The target is electron transfer flavoprotein subunit alpha from Salmonella enterica I: MASLVIAEHNGNTLLPSTLSTITAAKAINSDIDILMLGYGIESIAVKASHIQGISTVFVADSPLFEHLLAENVEKQISYFLNSGKNHYQSILFPASSFGKNCAPRLAAKLDVSQISDITRVIDQHTFERPIYAGNAIATVHSDDEYKVITVRPTSFAAAAAVAEDEGKAPLNLQRLFLVQIR

The starting design is a 73-residue minibinder: GLHDLEGVTPKLEGETEDELVYTLTINRPVTGTEFQAITERIIDILLEETSKQNIPIFVISPKYPVITEIRRL

Computed backbone of the complex, before any changes:
């Protein structure tokens, strides 16, 4: 089984919140793919393909994603999940404004209960999240087919940095067919 | 209280000095979003009504196989 990490970037660089989200994904399983959406983001995607422990980086590069509107992001992710060869039990977003905007739409589309703001992975089905304004911890066990998860970036160490030699060819980078929005 | 939640049947399974265990059955169809909201409401009610350190809750619905256990800090 595999995990899918939805990358967060600022148009120039991959944000540290993505590296923390990758660490959470590694605690779930060893097969981790990254999906990156944006416009003019090839150089960021190449750097992401060199992160240790990443199997494949999938890139959706289009003006449709210039502003990362949550509706467009959700439609592309859903299209990818339906057309892809891999089955992802866990789909992880950073618990940033980006993840908080997009993850609920995906969870609603998949008709699952979102597992928000996790601070610890116990195992592939079991997560801790703060509740009650941080005064209690919920331990959530889910046997849902899809787990849509947002990851508190400050609770996980950043994944190991990319290779230091700039200009290397991408290792495992695939460009996606874009969703046709009607 | 818990008995004020529409379509939710609470059952106290056990209580000790430190622990309060409930099963809460959702008696109507719900979406994943509604299930999440009902669960959060149950959590808020229980944390307000008791000072127990551990509150295992088993929210049972026809579709969502999700169990939540609460621990106060």
């Amino acid at each position: 089984m595999a995990s899918l990490v939805i990358a967060e970037h600022n148009g120039n660089t991959l944000l540290p919140s993505t590296l923390s989200t990758i660490t959470a994904a590694k605690a779930i399983n060893s097969d981790i793919d990254i999906l990156m959406l944006g416009y003019g983001i090839e150089s960021i995607a190449v750097k992401a393909s060199h992160i240790q422990g990443i199997s494949t980086v999938f890139v959706a590069d289009s003006p449709l994603f210039e502003h990362l509107l949550a509706e467009n992001v959700e439609k592309q992710i859903s299209y990818f999940l339906n057309s892809g060869k891999n089955h992802y039990q866990s789909i992880l977003f950073p618990a940033s404004s980006f993840g908080k905007n997009c993850a609920p739409r995906l969870a609603a589309k998949l008709d699952v209960s979102q597992i928000s703001d996790i601070t610890r992975v116990i195992d592939q089905h079991t997560f801790e999240r703060p509740i009650y304004a941080g005064n209690a911890i919920a331990t959530v066990h889910s046997d849902d087919e899809y787990k849509v998860i947002t990851v508190r970036p400050t609770s996980f160490a950043a994944a190991a940095a990319v290779a230091e030699d700039e200009g290397k060819a991408p290792l495992n980078l695939q460009r996606l067919f874009l969703v046709q929005i009607r | 209280g818990l008995h004020d939640l529409e379509g939710v049947t609470p059952k106290l399974e056990g209580e000790t000095e430190d622990e309060l265990v409930y099963t809460l059955t959702i008696n109507r169809p719900v979406t994943g979003t509604e299930f999440q909201a009902i669960t959060e409401r149950i959590i808020d009610i229980l944390l307000e009504e008791t000072s127990k350190q551990n509150i295992p809750i088993f929210v049972i619905s026809p579709k969502y196989p999700v169990i939540t256990e609460i621990r106060r800090l």

Every structure and outcome here reflects a computed prediction of the interface, and none comes from a laboratory measurement.

Does mutating the binder's valine 66 to aspartate and isoleucine 67 to alanine weaken predicted binding? Yes, greatly, so the starting design remains the parent, the one we build on. On the binder's fourth strand, Asp66 rests against target Ser142 as valine does, but brings a negative charge close to target Asp144. Ala67 keeps the backbone hydrogen bond to target His141, while binder Pro65 loses its own to target Asp143. Repulsion is a plausible cause, though the smaller side chain at 67 may contribute.

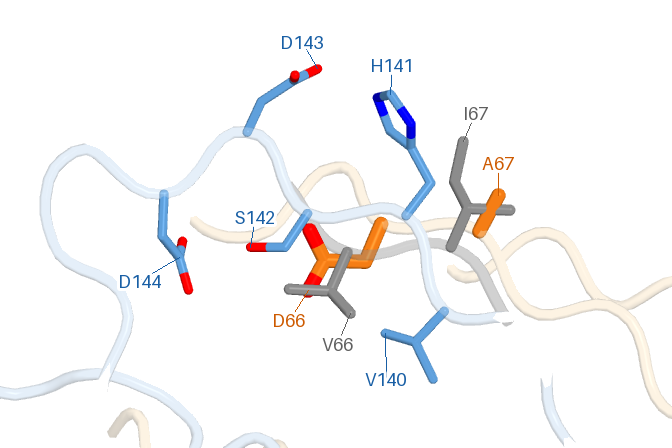
Valine 66 to aspartate and isoleucine 67 to alanine, with old side chains in gray, new ones in orange and target Val140 through Asp144 in blue. Dashes in these pictures mark polar contacts in a single prediction; only those that persist from model to model count as bonds in the text.

Is the variant with glutamate 40 to alanine and valine 66 to lysine predicted to be a stronger binder than the parent? No, much weaker. In the binder's first helix, Ala40 gives up the salt bridge to target Arg129. Lys66 trades contact with target Ser142 for a backbone bond to target His141, and binder Pro65 lets go of target Asp143. Either mutation could be responsible.

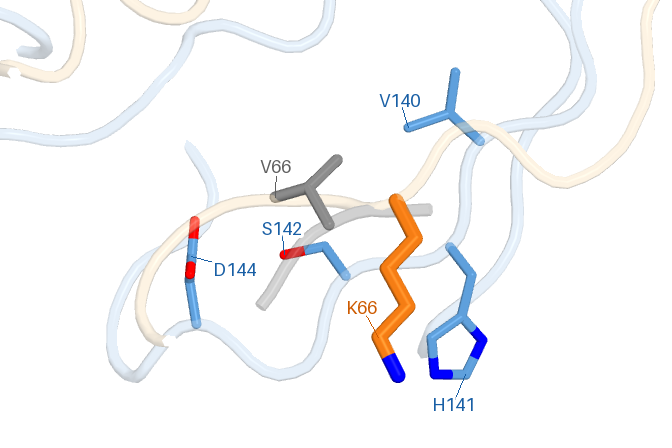
Valine 66 to lysine, beside target Val140, His141, Ser142 and Asp144.

Does changing glutamate 40 to leucine and leucine 47 to alanine make this a weaker binder in the model? Yes, far weaker. In the parent, these helix residues pair with target Arg129 and lie against target Tyr132, respectively. The variant cannot be placed reliably on the target, so we can only infer that removing both a charge and a hydrophobic contact costs too much.

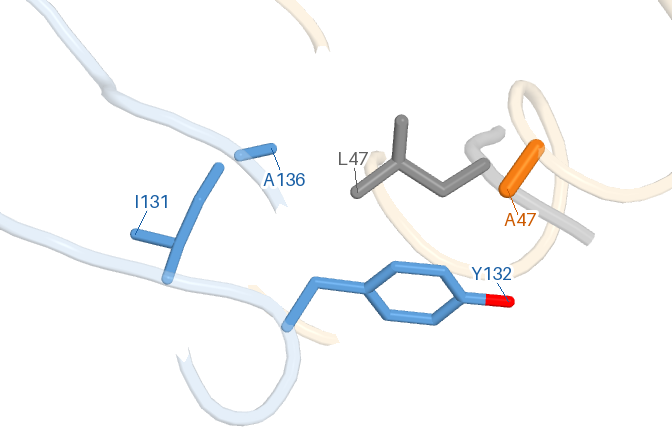
Leucine 47 to alanine, with target Ile131, Tyr132 and Ala136.

What is your best estimate: do proline 65 to arginine and arginine 71 to lysine strengthen, weaken or preserve binding? They roughly preserve it, by this prediction, and the parent stays. At the start of the fourth strand, Arg65 loses proline's contacts with target Asp143 and Asp144 and only grazes target His141. Lys71 keeps the backbone bond to target Ile137 but loses the packing there. New contacts, including binder Thr68 against target Ala138, may compensate.

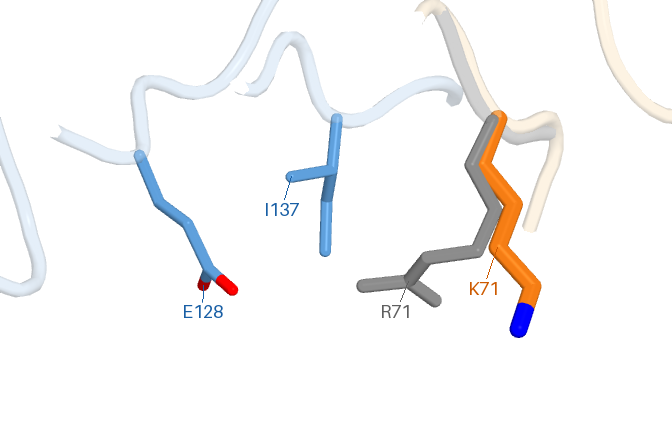
Arginine 71 to lysine, near target Glu128 and Ile137.

True or false: relative to the parent, glutamine 36 to methionine and lysine 63 to glycine would favor binding? False; they are predicted to disfavor it strongly. On the helix, Met36 still touches target Gln114 but cannot reproduce glutamine's hydrogen bond to its backbone. In the binder's loop, Gly63 loses the salt bridge to target Asp111. Both polar interactions may matter, but this step cannot separate them.

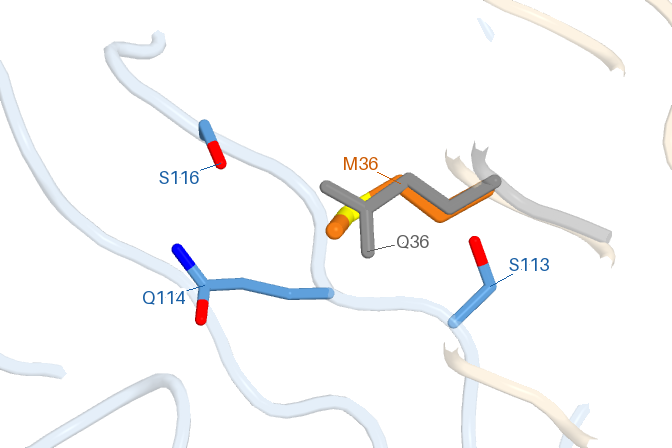
Glutamine 36 to methionine, facing target Ser113, Gln114 and Ser116.

Do tyrosine 64 to histidine and isoleucine 67 to arginine weaken binding? No, they are predicted to strengthen it, and both enter the new parent. In the loop, His64 only brushes target Asp111, with which tyrosine makes a hydrogen bond. Arg67 keeps the backbone bond to target His141, and binder Leu47 gains contact with target Ala136. Arginine may suit the acidic neighborhood, but the contacts offer no clear explanation.

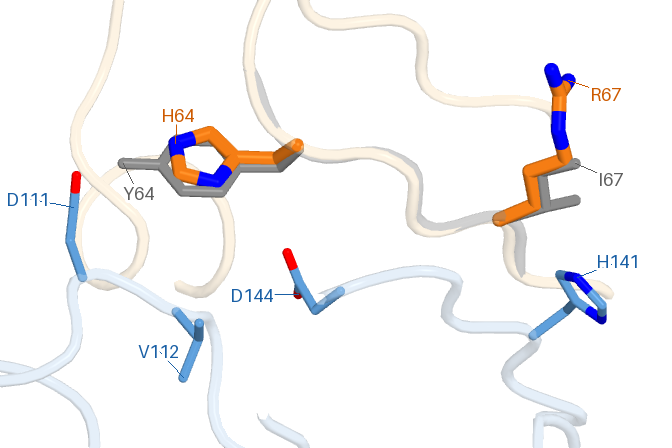
Tyrosine 64 to histidine and isoleucine 67 to arginine, with target Asp111, Val112, His141 and Asp144.

Is the threonine 68 to glutamate variant a stronger binder than this parent? No, it is modelled as weaker. Threonine only skims target Ala138, Thr139 and Val140, whereas glutamate reaches from the strand to settle against Val140. Meanwhile, binder Glu40 loses its salt bridge to target Arg129, which may outweigh the local gain.

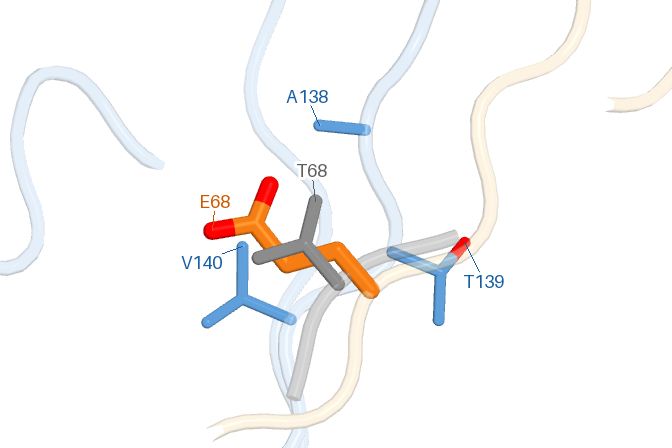
Threonine 68 to glutamate, opposite target Ala138, Thr139 and Val140.

Do valine 66 to tyrosine and isoleucine 70 to phenylalanine make this a weaker binder? Yes, much weaker in the prediction. Tyr66 keeps contact with target Ser142, reaches Ser113 and hydrogen-bonds to Asp144, while Phe70 touches target Ala138 as well as Ile131. Binder Pro65 loses contact with target Asp144. The added contacts do not explain the drop, though the strand may accommodate these large rings poorly.

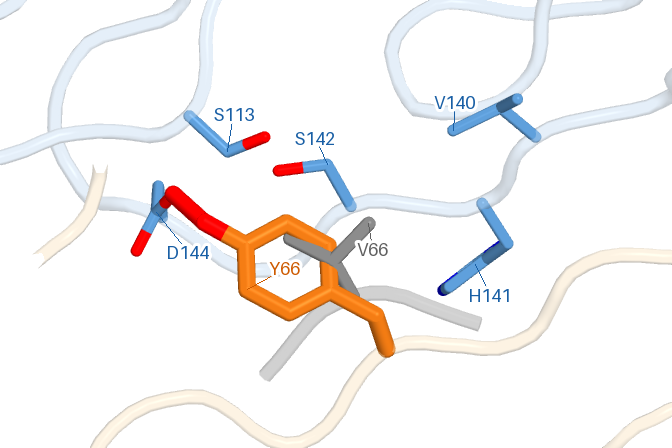
Valine 66 to tyrosine, among target Ser113, Val140, Ser142 and Asp144.

Would you expect glycine 32 to arginine and leucine 47 to phenylalanine to strengthen, weaken or preserve binding? They weaken it sharply, by this computed estimate. Arg32 forms a salt bridge with target Asp111, but glycine's backbone hydrogen bond to that residue disappears, as does binder Gln36's packing against target Gln114. Phe47 meets target Tyr132 and Ala136 just as leucine does. Perhaps glycine lets the helix approach closely, although the larger ring could also be at fault.

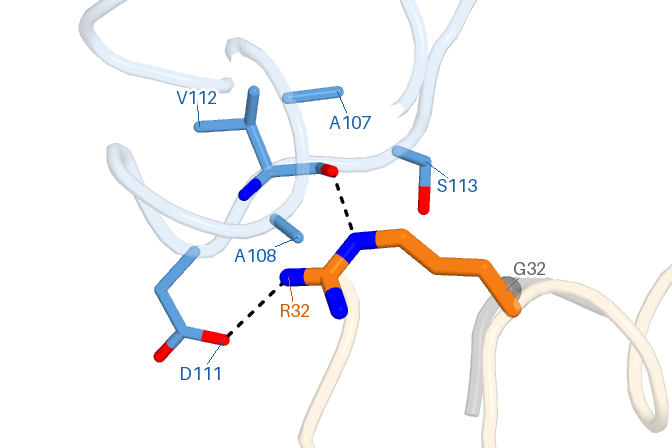
Glycine 32 to arginine, with the old binder overlaid on the new pose near target Asp111, Val112 and Ser113.

True or false: glutamate 69 to arginine would favor binding relative to the parent? True, says the prediction, and Arg69 is carried forward. The strand's backbone bond to target Thr139 persists, while binder Thr68 gains contact with target Ala138 and binder Leu47 loses target Ala136. This single mutation earns the credit, yet it makes no new salt bridge. One possible reason is that positive charge better complements the acidic residues around the site.

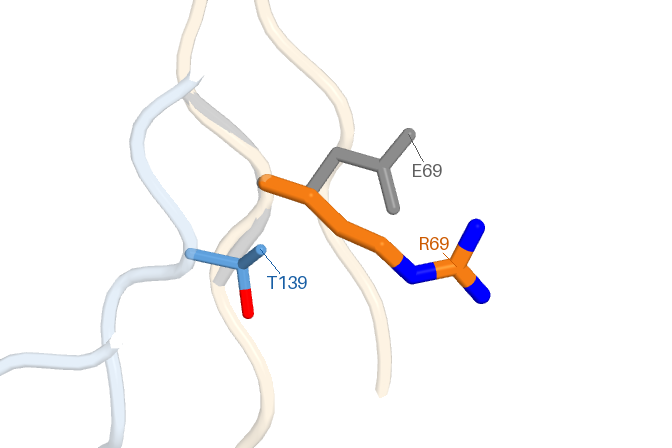
Glutamate 69 to arginine, across from target Thr139.

Do histidine 64 to leucine and threonine 68 to lysine weaken predicted binding? Yes, by a wide margin. Binder residue 64 shifts from target Asp111 to Asp143, and residue 68 from target Ala138 to Val140. Despite new hydrogen bonds nearby, binder Pro65 loses its hold on target Asp143 and Asp144, suggesting that the entry to the strand is disturbed.

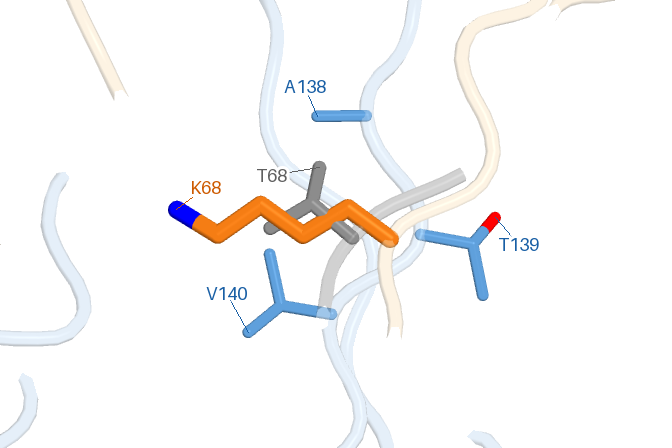
Threonine 68 to lysine, alongside target Ala138, Thr139 and Val140.

Is the variant with histidine 64 to tyrosine and threonine 68 to glutamate a stronger binder than the parent? No, it is predicted to be far weaker. Tyr64 restores the hydrogen bond to target Asp111, and Glu68 exchanges target Ala138 for Val140. On the helix, Phe35 replaces Gln36 against target Ser113. These modest shifts do not readily explain so large a loss.

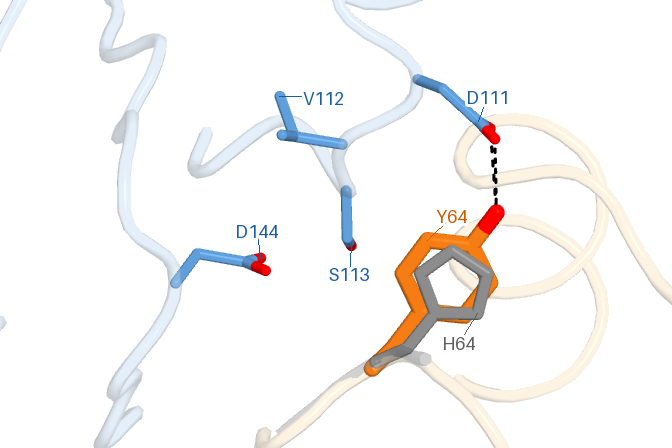
Histidine 64 to tyrosine, near target Asp111, Val112, Ser113 and Asp144.

Does threonine 50 to serine make this a weaker binder of the target? Yes, weaker as modelled. Neither side chain makes lasting contact with the target from this loop. Elsewhere, binder Ile43 and Leu47 gain contacts with target Ile131 and Ala136, while binder Thr68 loses target Ala138. Any effect of the missing methyl group is presumably indirect.

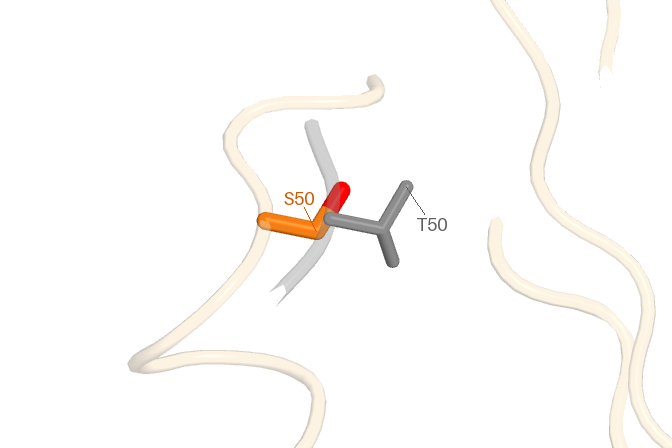
Threonine 50 to serine, with no target residue near enough to draw.

What would you estimate for proline 65 to serine with threonine 68 to glutamate: is binding strengthened, weakened or preserved? Strengthened, by this prediction, and both mutations join the parent. Ser65 gives up proline's bond to target Asp143 and only grazes Asp144. Glu68 again moves from target Ala138 to Val140, and binder Gly32 gains a backbone hydrogen bond to target Ser113. Since Glu68 fares poorly in the earlier steps, its value seems to depend on its neighbors. A more flexible residue at 65 may help it fit, but serine is never tested alone.

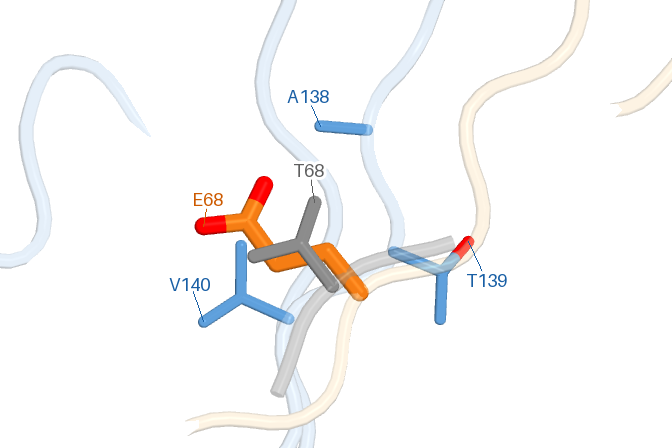
Threonine 68 to glutamate, beside target Ala138, Thr139 and Val140.

True or false: histidine 64 to lysine and valine 66 to tyrosine would favor binding over the parent? False; they are expected to disfavor it. Lys64 leaves target Asp111 for a hydrogen bond to target Ser113 and a salt bridge with Asp144. Where valine now makes only glancing contact, Tyr66 hydrogen-bonds to target Ser113, Ser142 and Asp144. Losing histidine's contact may matter, and a richer network is evidently no guarantee of improvement.

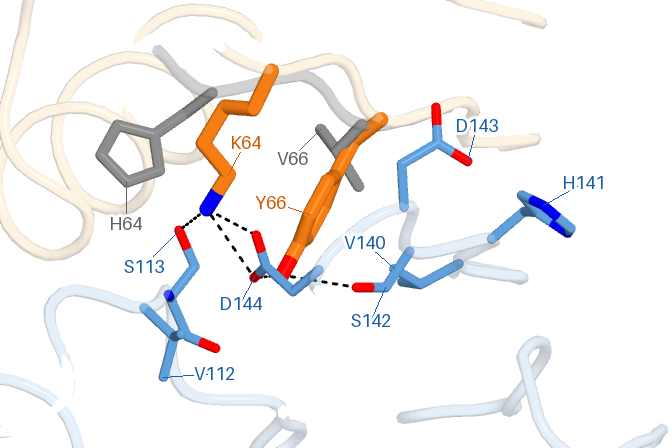
Histidine 64 to lysine and valine 66 to tyrosine, with target Val112, Ser113 and Val140 through Asp144.

Do leucine 24 to phenylalanine and histidine 64 to tyrosine weaken predicted binding? Yes, they do. Residue 24, on the binder's second strand, has no stable target contact in either form. Tyr64 hydrogen-bonds to the side chain and backbone of target Asp111, but binder Gly32 loses its bond to target Ser113. Tyrosine may shift how the helix sits, or Phe24 may affect the binder's own fold.

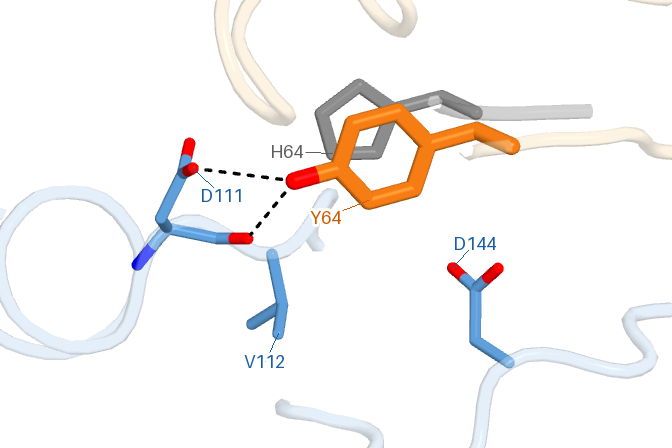
Histidine 64 to tyrosine, beside target Asp111, Val112 and Asp144.

The best design overall carries His64, Ser65, Arg67, Glu68 and Arg69. Its interface is modelled with confidence, and it is predicted to bind far better than the start: GLHDLEGVTPKLEGETEDELVYTLTINRPVTGTEFQAITERIIDILLEETSKQNIPIFVISPKHSVRERIRRL

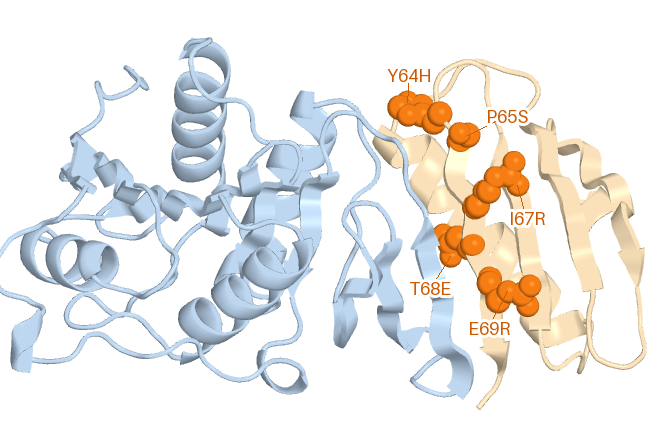
The final complex, with the target in pale blue, the binder in pale orange and side chains that differ from the start as orange spheres.

So what does this target want? The predictions favor a binder strand whose backbone at 67, 69, 71 and 73 pairs with target His141, Thr139, Ile137 and Asn135. Arginine suits the first three positions, with the cleanest evidence at 69. Aliphatic side chains supply the packing: binder Leu47 against target Tyr132 and Ala136, Ile70 against target Ile131, and Leu73 against target Asn135 through Ile137. Around target Asp111 to Gln114, the favored binder has a tiny Gly32, a hydrogen-bonding Gln36, a positive Lys63 and histidine at 64, though these preferences rest on paired mutations.

The predictions favor Glu68 against target Val140 only in the design that also has Ser65. They argue against trimming Thr50 and, again from paired mutations, against charged or aromatic residues at 66, nonpolar replacements for Glu40, and rings at 47 or 70. Above all, they favor keeping the helix and strand seated together over adding contacts at any one position.